# Mutants of a minibinder designed against a MoaD/ThiS family protein

The target is a MoaD/ThiS family protein from a Spirochaetota bacterium.

Target sequence: MFKKKEIEIKVKLYSGLHKDASIDRYNPDEGYILKIPKGSRVRYVVKQLGLPDIYSLAYFCNGQRIGIFTKLREGDELSCFRPSGGG

Starting binder sequence: DDEEDEAEEEIQRFLNELEGVSDEEAFRRIMRFMNSKSKRRIDDKIKREMKREFEKLRGYDPYEFGLRIMDKFWDHLVRKQ

The predicted pose of the binder on its target:
């Protein structure tokens, strides 16, 4: 019998955000792999990584725009962007 | 769980409705939402704390202000004590 208390997600950081994150090495091709409690939401991840200005960042999951309260699932890819100014 | 997921959907719908409202109206709506939807009691101490946050964030986009408040009091919205 197999029980999971954690899920695994991939985080990709754009717009220079990897420089602000609490991680030693970041491979842009692989992203940053995290094991987090089942039921965790974007807010948990971005706070754990220490990202700045989390309420003004843009978040996508598997290509779809999401918010900080959105629940993450096993195998999800979370992408974080700084919004660009003016265009 | 289903209750937390329903709360998240309701919170996001509410936040989307804050676009274009004044700071004072946004604060009133957020207070009303918290009083009606919180799973924990919203006492005078918490109300004062919310008002202090409003004053610190005066001038912010109402949507972003709402995000900050809902995030700060997330446990009150989704968990009983």
């Amino acid at each position: 019998m197999f029980k999971k208390k954690e899920i695994e997600i991939k985080v990709k950081l754009y717009s220079g955000l990897h420089k602000d994150a609490s991680i030693d090495r970041y491979n842009p091709d692989e992203g940053y792999i995290l094991k987090i409690p089942k039921g965790s939401r974007v807010r948990y991840v971005v706070k754990q990584l220490g990202l700045p200005d989390i309420y003004s960042l843009a978040y996508f999951c598997n290509g779809q725009r999401i918010g900080i309260f959105t629940k993450l699932r096993e195998g999800d890819e979370l992408s974080c962007f700084r919004p660009s100014g003016g265009g | 769980d289903d209750e937390e997921d329903e709360a998240e959907e309701e919170i996001q719908r509410f936040l989307n409705e804050l676009e274009g409202v004044s700071d004072e109206e946004a604060f009133r709506r957020i207070m009303r939402f918290m009083n009606s939807k919180s799973k924990r009691r919203i006492d005078d101490k918490i109300k004062r704390e919310m008002k202090r946050e409003f004053e610190k964030l005066r001038g912010y986009d109402p949507y972003e202000f709402g995000l900050r408040i809902m995030d700060k009091f997330w446990d009150h919205l989704v968990r009983k004590q």

All structures here are computed, and every statement about binding is a prediction drawn from them, not a measurement.

1. E4D/E64Q changes the binder's E4, which forms a salt bridge with target R41 from helix 1, and E64, which rests against target Y55 from helix 4. We'd expect this mutant to bind more weakly than the running best, the starting design. Q64 hydrogen-bonds to the Y55 backbone, and binder E8 gains contact with target T70. However, D4 keeps only a backbone hydrogen bond to R41, binder D5 loses its salt bridge there, and binder L15 leaves target F69. Weaker charge pairing around R41 may outweigh the gains.

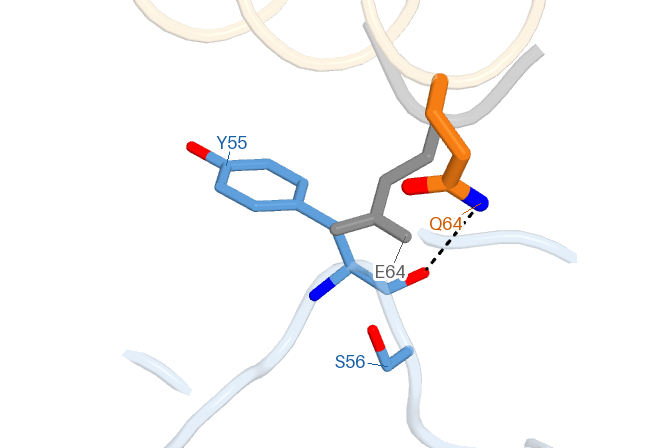
E64Q beside target Y55 and S56, with the old side chain in gray, the new one in orange and target residues in blue. Dashes in these pictures mark polar contacts in a single prediction; the discussion ignores those that don't recur across predictions.

2. L67Y/R68V replaces neighbors on binder helix 4: L67 lies against target Y55, I68 and F69, and R68 against Y55. The mutant seems, by prediction, to bind far less strongly than the running best. No reliable bound arrangement emerges. Tyrosine may crowd the hydrophobic patch that leucine fits, and valine is short and poorly suited to helices.

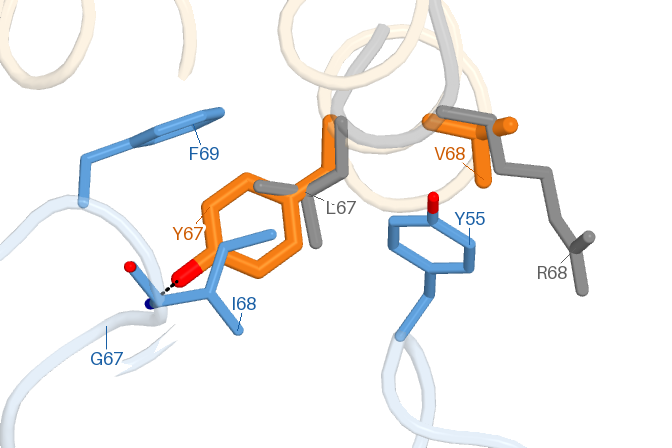
L67Y and R68V with target Y55, G67, I68 and F69.

3. D1Y/L67A alters the binder's first residue, which grazes target K71, and L67, its contact with target Y55, I68 and F69. With these mutations in place, predicted binding falls sharply. Y1 finds no lasting partner, and A67 reaches only Y55. Binder D71 also loses target I68, although binder E8 gains target T70. A methyl group is probably too small to cover the patch.

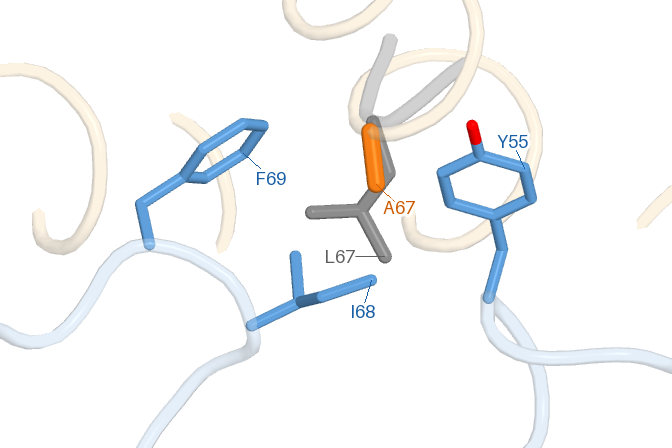
L67A with target Y55, I68 and F69.

4. D1Y/R68F again replaces binder D1, at the fringe of target K71, now with R68, which leans on target Y55. Against the running best, the predicted advantage lies heavily with the running best. The model cannot place the mutant with confidence. An aromatic ring beside Y55 is chemically plausible, but phenylalanine lacks arginine's flexibility and charge, and D1Y may contribute too.

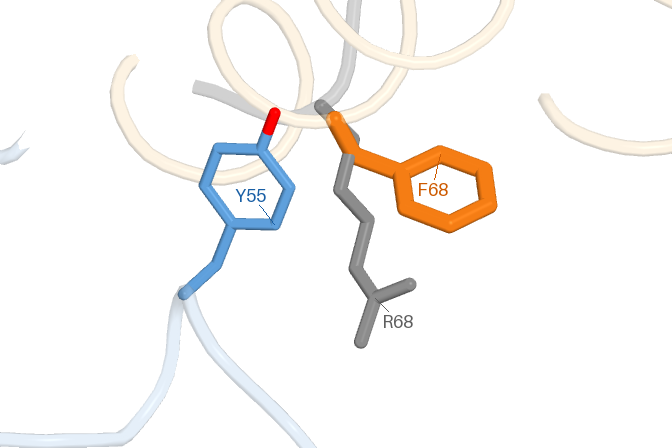
R68F beside target Y55.

5. R68K/D71N changes binder R68, next to target Y55, and D71, also on helix 4. D71 forms salt bridges with target R43 and K47, makes a backbone hydrogen bond with R43, hydrogen-bonds to Y55, and packs against Y55, I68 and F69. We'd expect binding far weaker than the running best's. The docking is uncertain. Lysine preserves the positive charge, whereas asparagine cannot form salt bridges, making D71N the likelier cause.

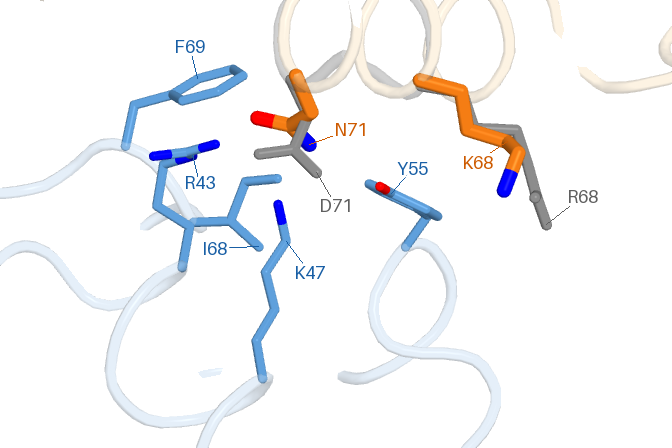
D71N and R68K, overlaid on the earlier design's pose, with target R43, K47, Y55, I68 and F69.

6. N16E/M70L replaces binder N16, on helix 1 with no stable target contact, and M70, which meets target F69 from helix 4. In the model, this mutant appears to bind more strongly, and it becomes the running best. E16 stays off the target, and L70 only brushes F69. Binder E8 gains target T70, while binder L15 loses F69. These contacts do not explain the gain; glutamate's greater helix propensity than asparagine's might help.

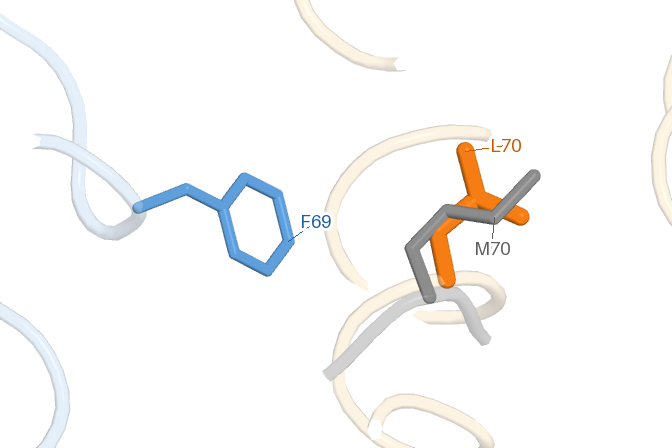
M70L beside target F69.

7. D5W/D71A removes acidic groups from the binder: D5 pairs with target R41 and K71, and D71 with target R43 and K47. With these changes, computed binding drops steeply. No dependable complex is found. Neither replacement can balance the target's positive charges, and alanine also gives up the side-chain hydrogen bonding available near Y55.

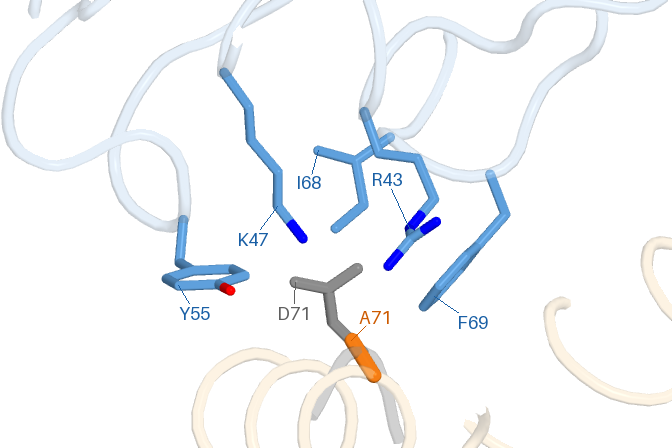
D71A, overlaid on the earlier design's pose, with target R43, K47, Y55, I68 and F69.

8. L67M/D71E changes the binder residues that share target Y55, I68 and F69, with D71 also bridging to target R43 and K47. The predicted comparison strongly favors the running best over this mutant. Its placement is unresolved, although both mutations preserve chemical character. Shape probably matters as well: glutamate carries its charge farther out, and methionine lacks leucine's branch.

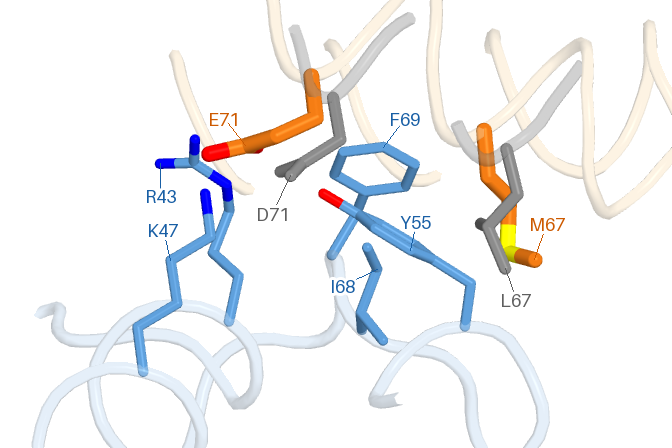
D71E and L67M, overlaid on the earlier design's pose, with target R43, K47, Y55, I68 and F69.

9. R68Y/L70V replaces binder R68, against target Y55, and L70, in light contact with target F69. We'd expect much weaker binding than for the running best. Y68 still meets Y55 and V70 packs against F69, but binder L67 loses target I68. The new side chains may shift helix 4 on the patch, though so modest a contact change explains little of the drop.

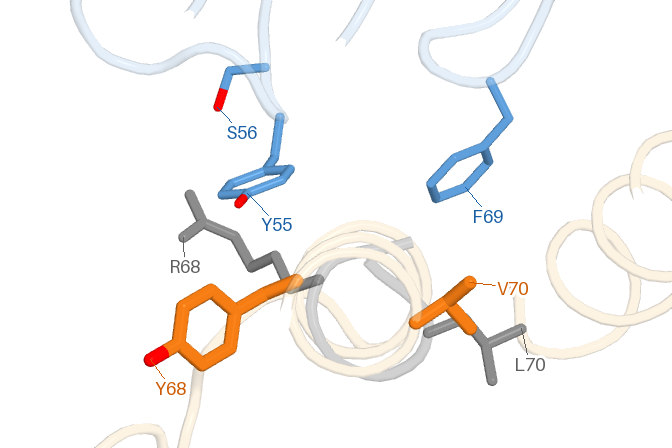
R68Y and L70V with target Y55, S56 and F69.

10. D5E/D71W lengthens binder D5, the partner of target R41 and K71, and replaces D71, the partner of target R43 and K47. The mutant looks, in the model, to bind much less strongly than the running best. It has no trustworthy pose. E5 retains its charge, so suspicion falls mainly on the bulky, neutral tryptophan in a site that suits a small acid.

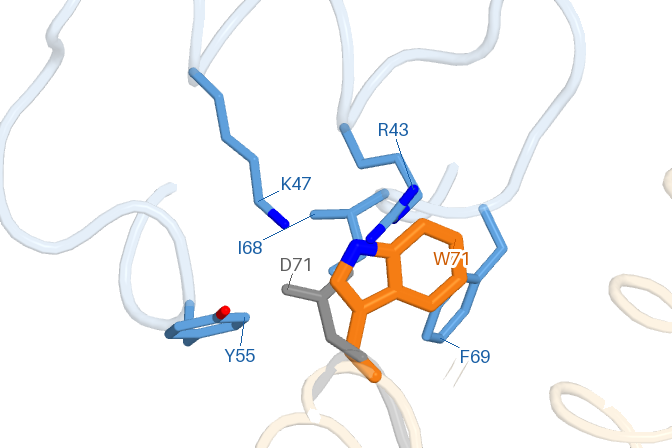
D71W, overlaid on the earlier design's pose, with target R43, K47, Y55, I68 and F69.

11. M50I/E64I changes binder M50, on helix 3 without steady target contact, and E64, which lies against target Y55. With this pair in place, predicted binding rises, and the mutant becomes the running best. I50 remains off the interface, I64 just reaches target Y55 and S56, and binder E8 loses target T70. The contacts offer no clear reason. An uncharged side chain may be easier to bury beside Y55, or I50 may improve the binder's own packing.

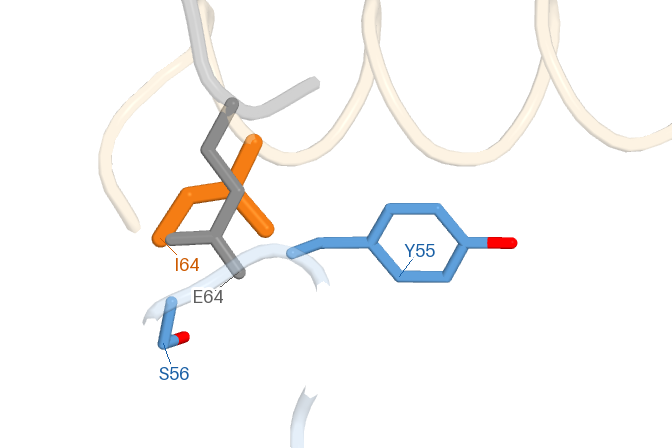
E64I with target Y55 and S56.

12. R41P/I64L alters the binder's own R41, a loop residue with no consistent target contact, and I64, at the edge of target Y55 and S56. Set against the running best, the prediction is a tie, so neither mutation is kept. P41 stays away from the target, while L64 packs against Y55. Position 64 apparently accepts either aliphatic side chain, with no evident reward for closer contact.

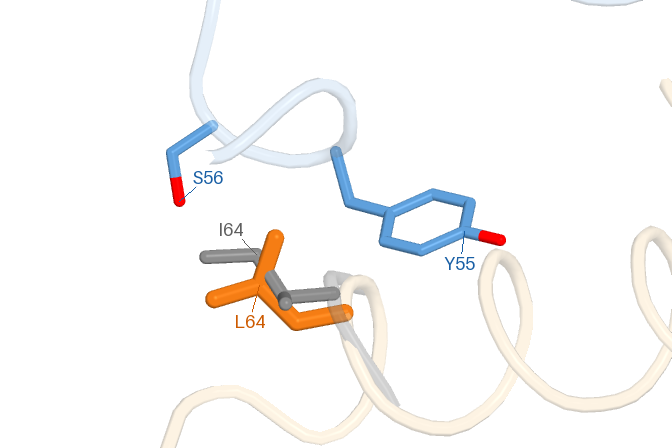
I64L with target Y55 and S56.

13. E4Q/I64E neutralizes binder E4, which pairs with target R41, and returns I64, lightly touching target Y55 and S56, to glutamate. We'd expect binding to be far weaker than the running best's. Q4 has no lasting target contact, and E64 packs against Y55 again. Both the lost salt bridge and the restored charge beside Y55 could contribute.

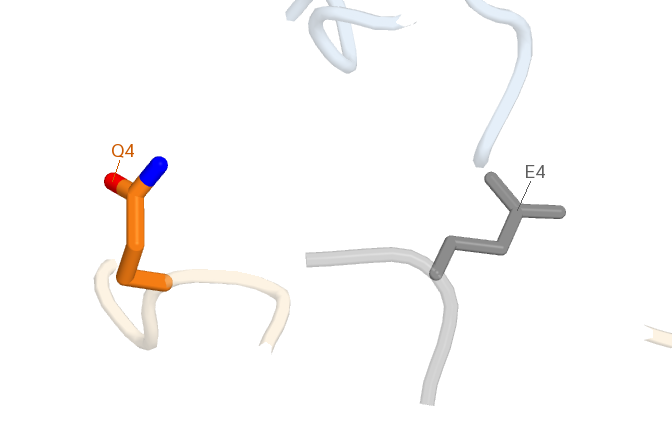
E4Q, with the old binder overlaid on the new pose and no target residue near enough to draw.

14. D1S/Q12E changes binder D1, which skims target K71, and Q12 on helix 1, which skims target T70. The mutant seems to bind about as strongly as the running best in the model, and is not carried forward. S1 now brushes target R41, and E12 target G67 and F69. Both positions remain peripheral, which probably explains their tolerance.

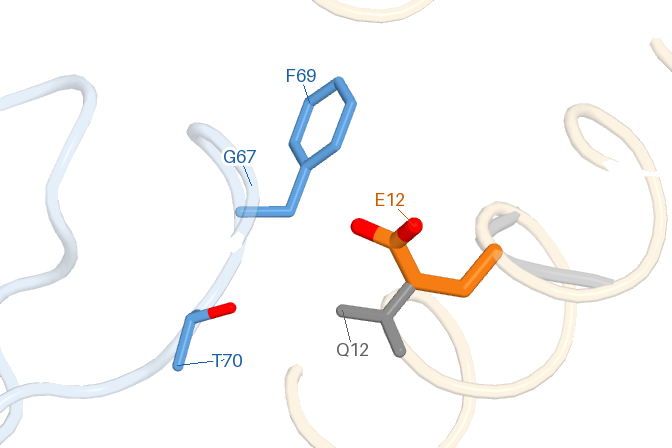
Q12E with target G67, F69 and T70.

15. E4D/D71N shortens binder E4, the partner of target R41, and neutralizes D71, which pairs with target R43 and K47. With these mutations, modelled binding falls a long way. No convincing bound structure results. D71N now accompanies a large loss with different companion mutations, suggesting that its charge matters, although E4D also appeared in the weaker mutant 1.

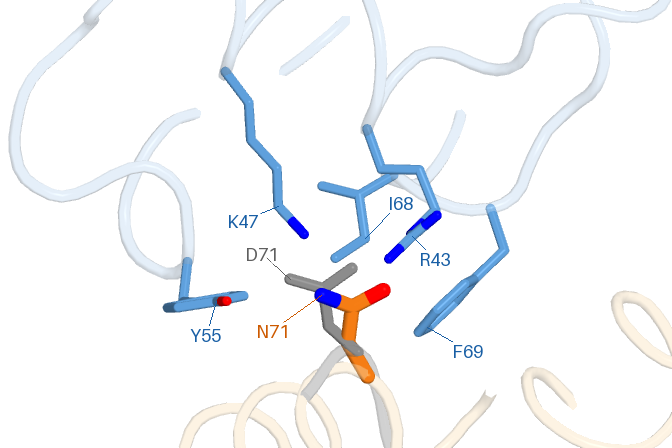
D71N, overlaid on the earlier design's pose, with target R43, K47, Y55, I68 and F69.

16. L67I/W74L replaces binder L67, on target Y55, I68 and F69, and W74, which lies against target R41, R43 and F69 from helix 4. The predicted advantage goes to the running best by a wide margin. The mutant cannot be docked reliably. Leucine lacks the broad ring that can lie against arginines and phenylalanine, and isoleucine's branch near the backbone may fit the patch poorly.

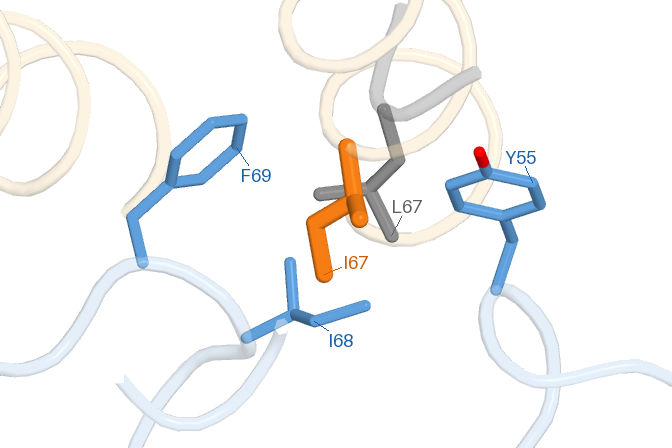
L67I with target Y55, I68 and F69.

The best design overall is mutant 11, carrying N16E/M50I/E64I/M70L. It is predicted to bind far better than the starting design, with a confidently modelled interface.

Final binder sequence: DDEEDEAEEEIQRFLEELEGVSDEEAFRRIMRFMNSKSKRRIDDKIKREIKREFEKLRGYDPYIFGLRILDKFWDHLVRKQ

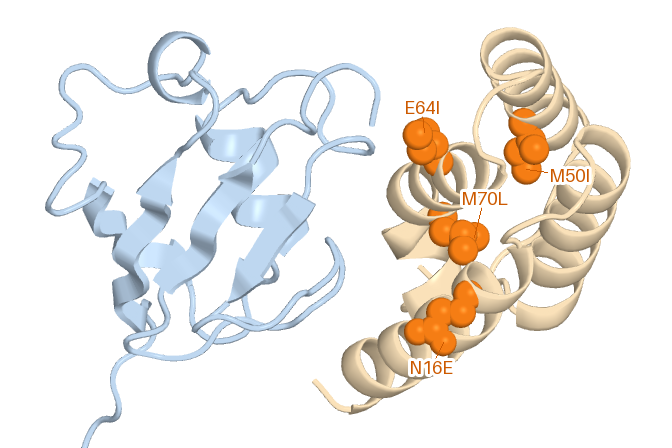
The final complex, with the target in pale blue, the binder in pale orange and side chains that differ from the start as orange spheres.

The predictions favor a binder that covers the target's Y55/I68/F69 patch and offers acids to the basic residues around it. On binder helix 4, that means leucine at 67, arginine at 68 against Y55, aspartate at 71 facing R43 and K47, and tryptophan at 74 against R41, R43 and F69. On helix 1, acidic E4, D5 and E8 pair with target R41, D5 also reaches target K71, and hydrophobic I11 and L15 cover F69.

The predicted gains come from mutations at the margin of this interface or outside it, including an aliphatic residue at binder position 64 and leucine at 70. Because mutations always came in pairs, none has a proven individual effect. The predictions argue against removing the charge at binder position 4 or shortening its side chain, and against replacing L67, R68, D71 or W74, even with a close chemical relative.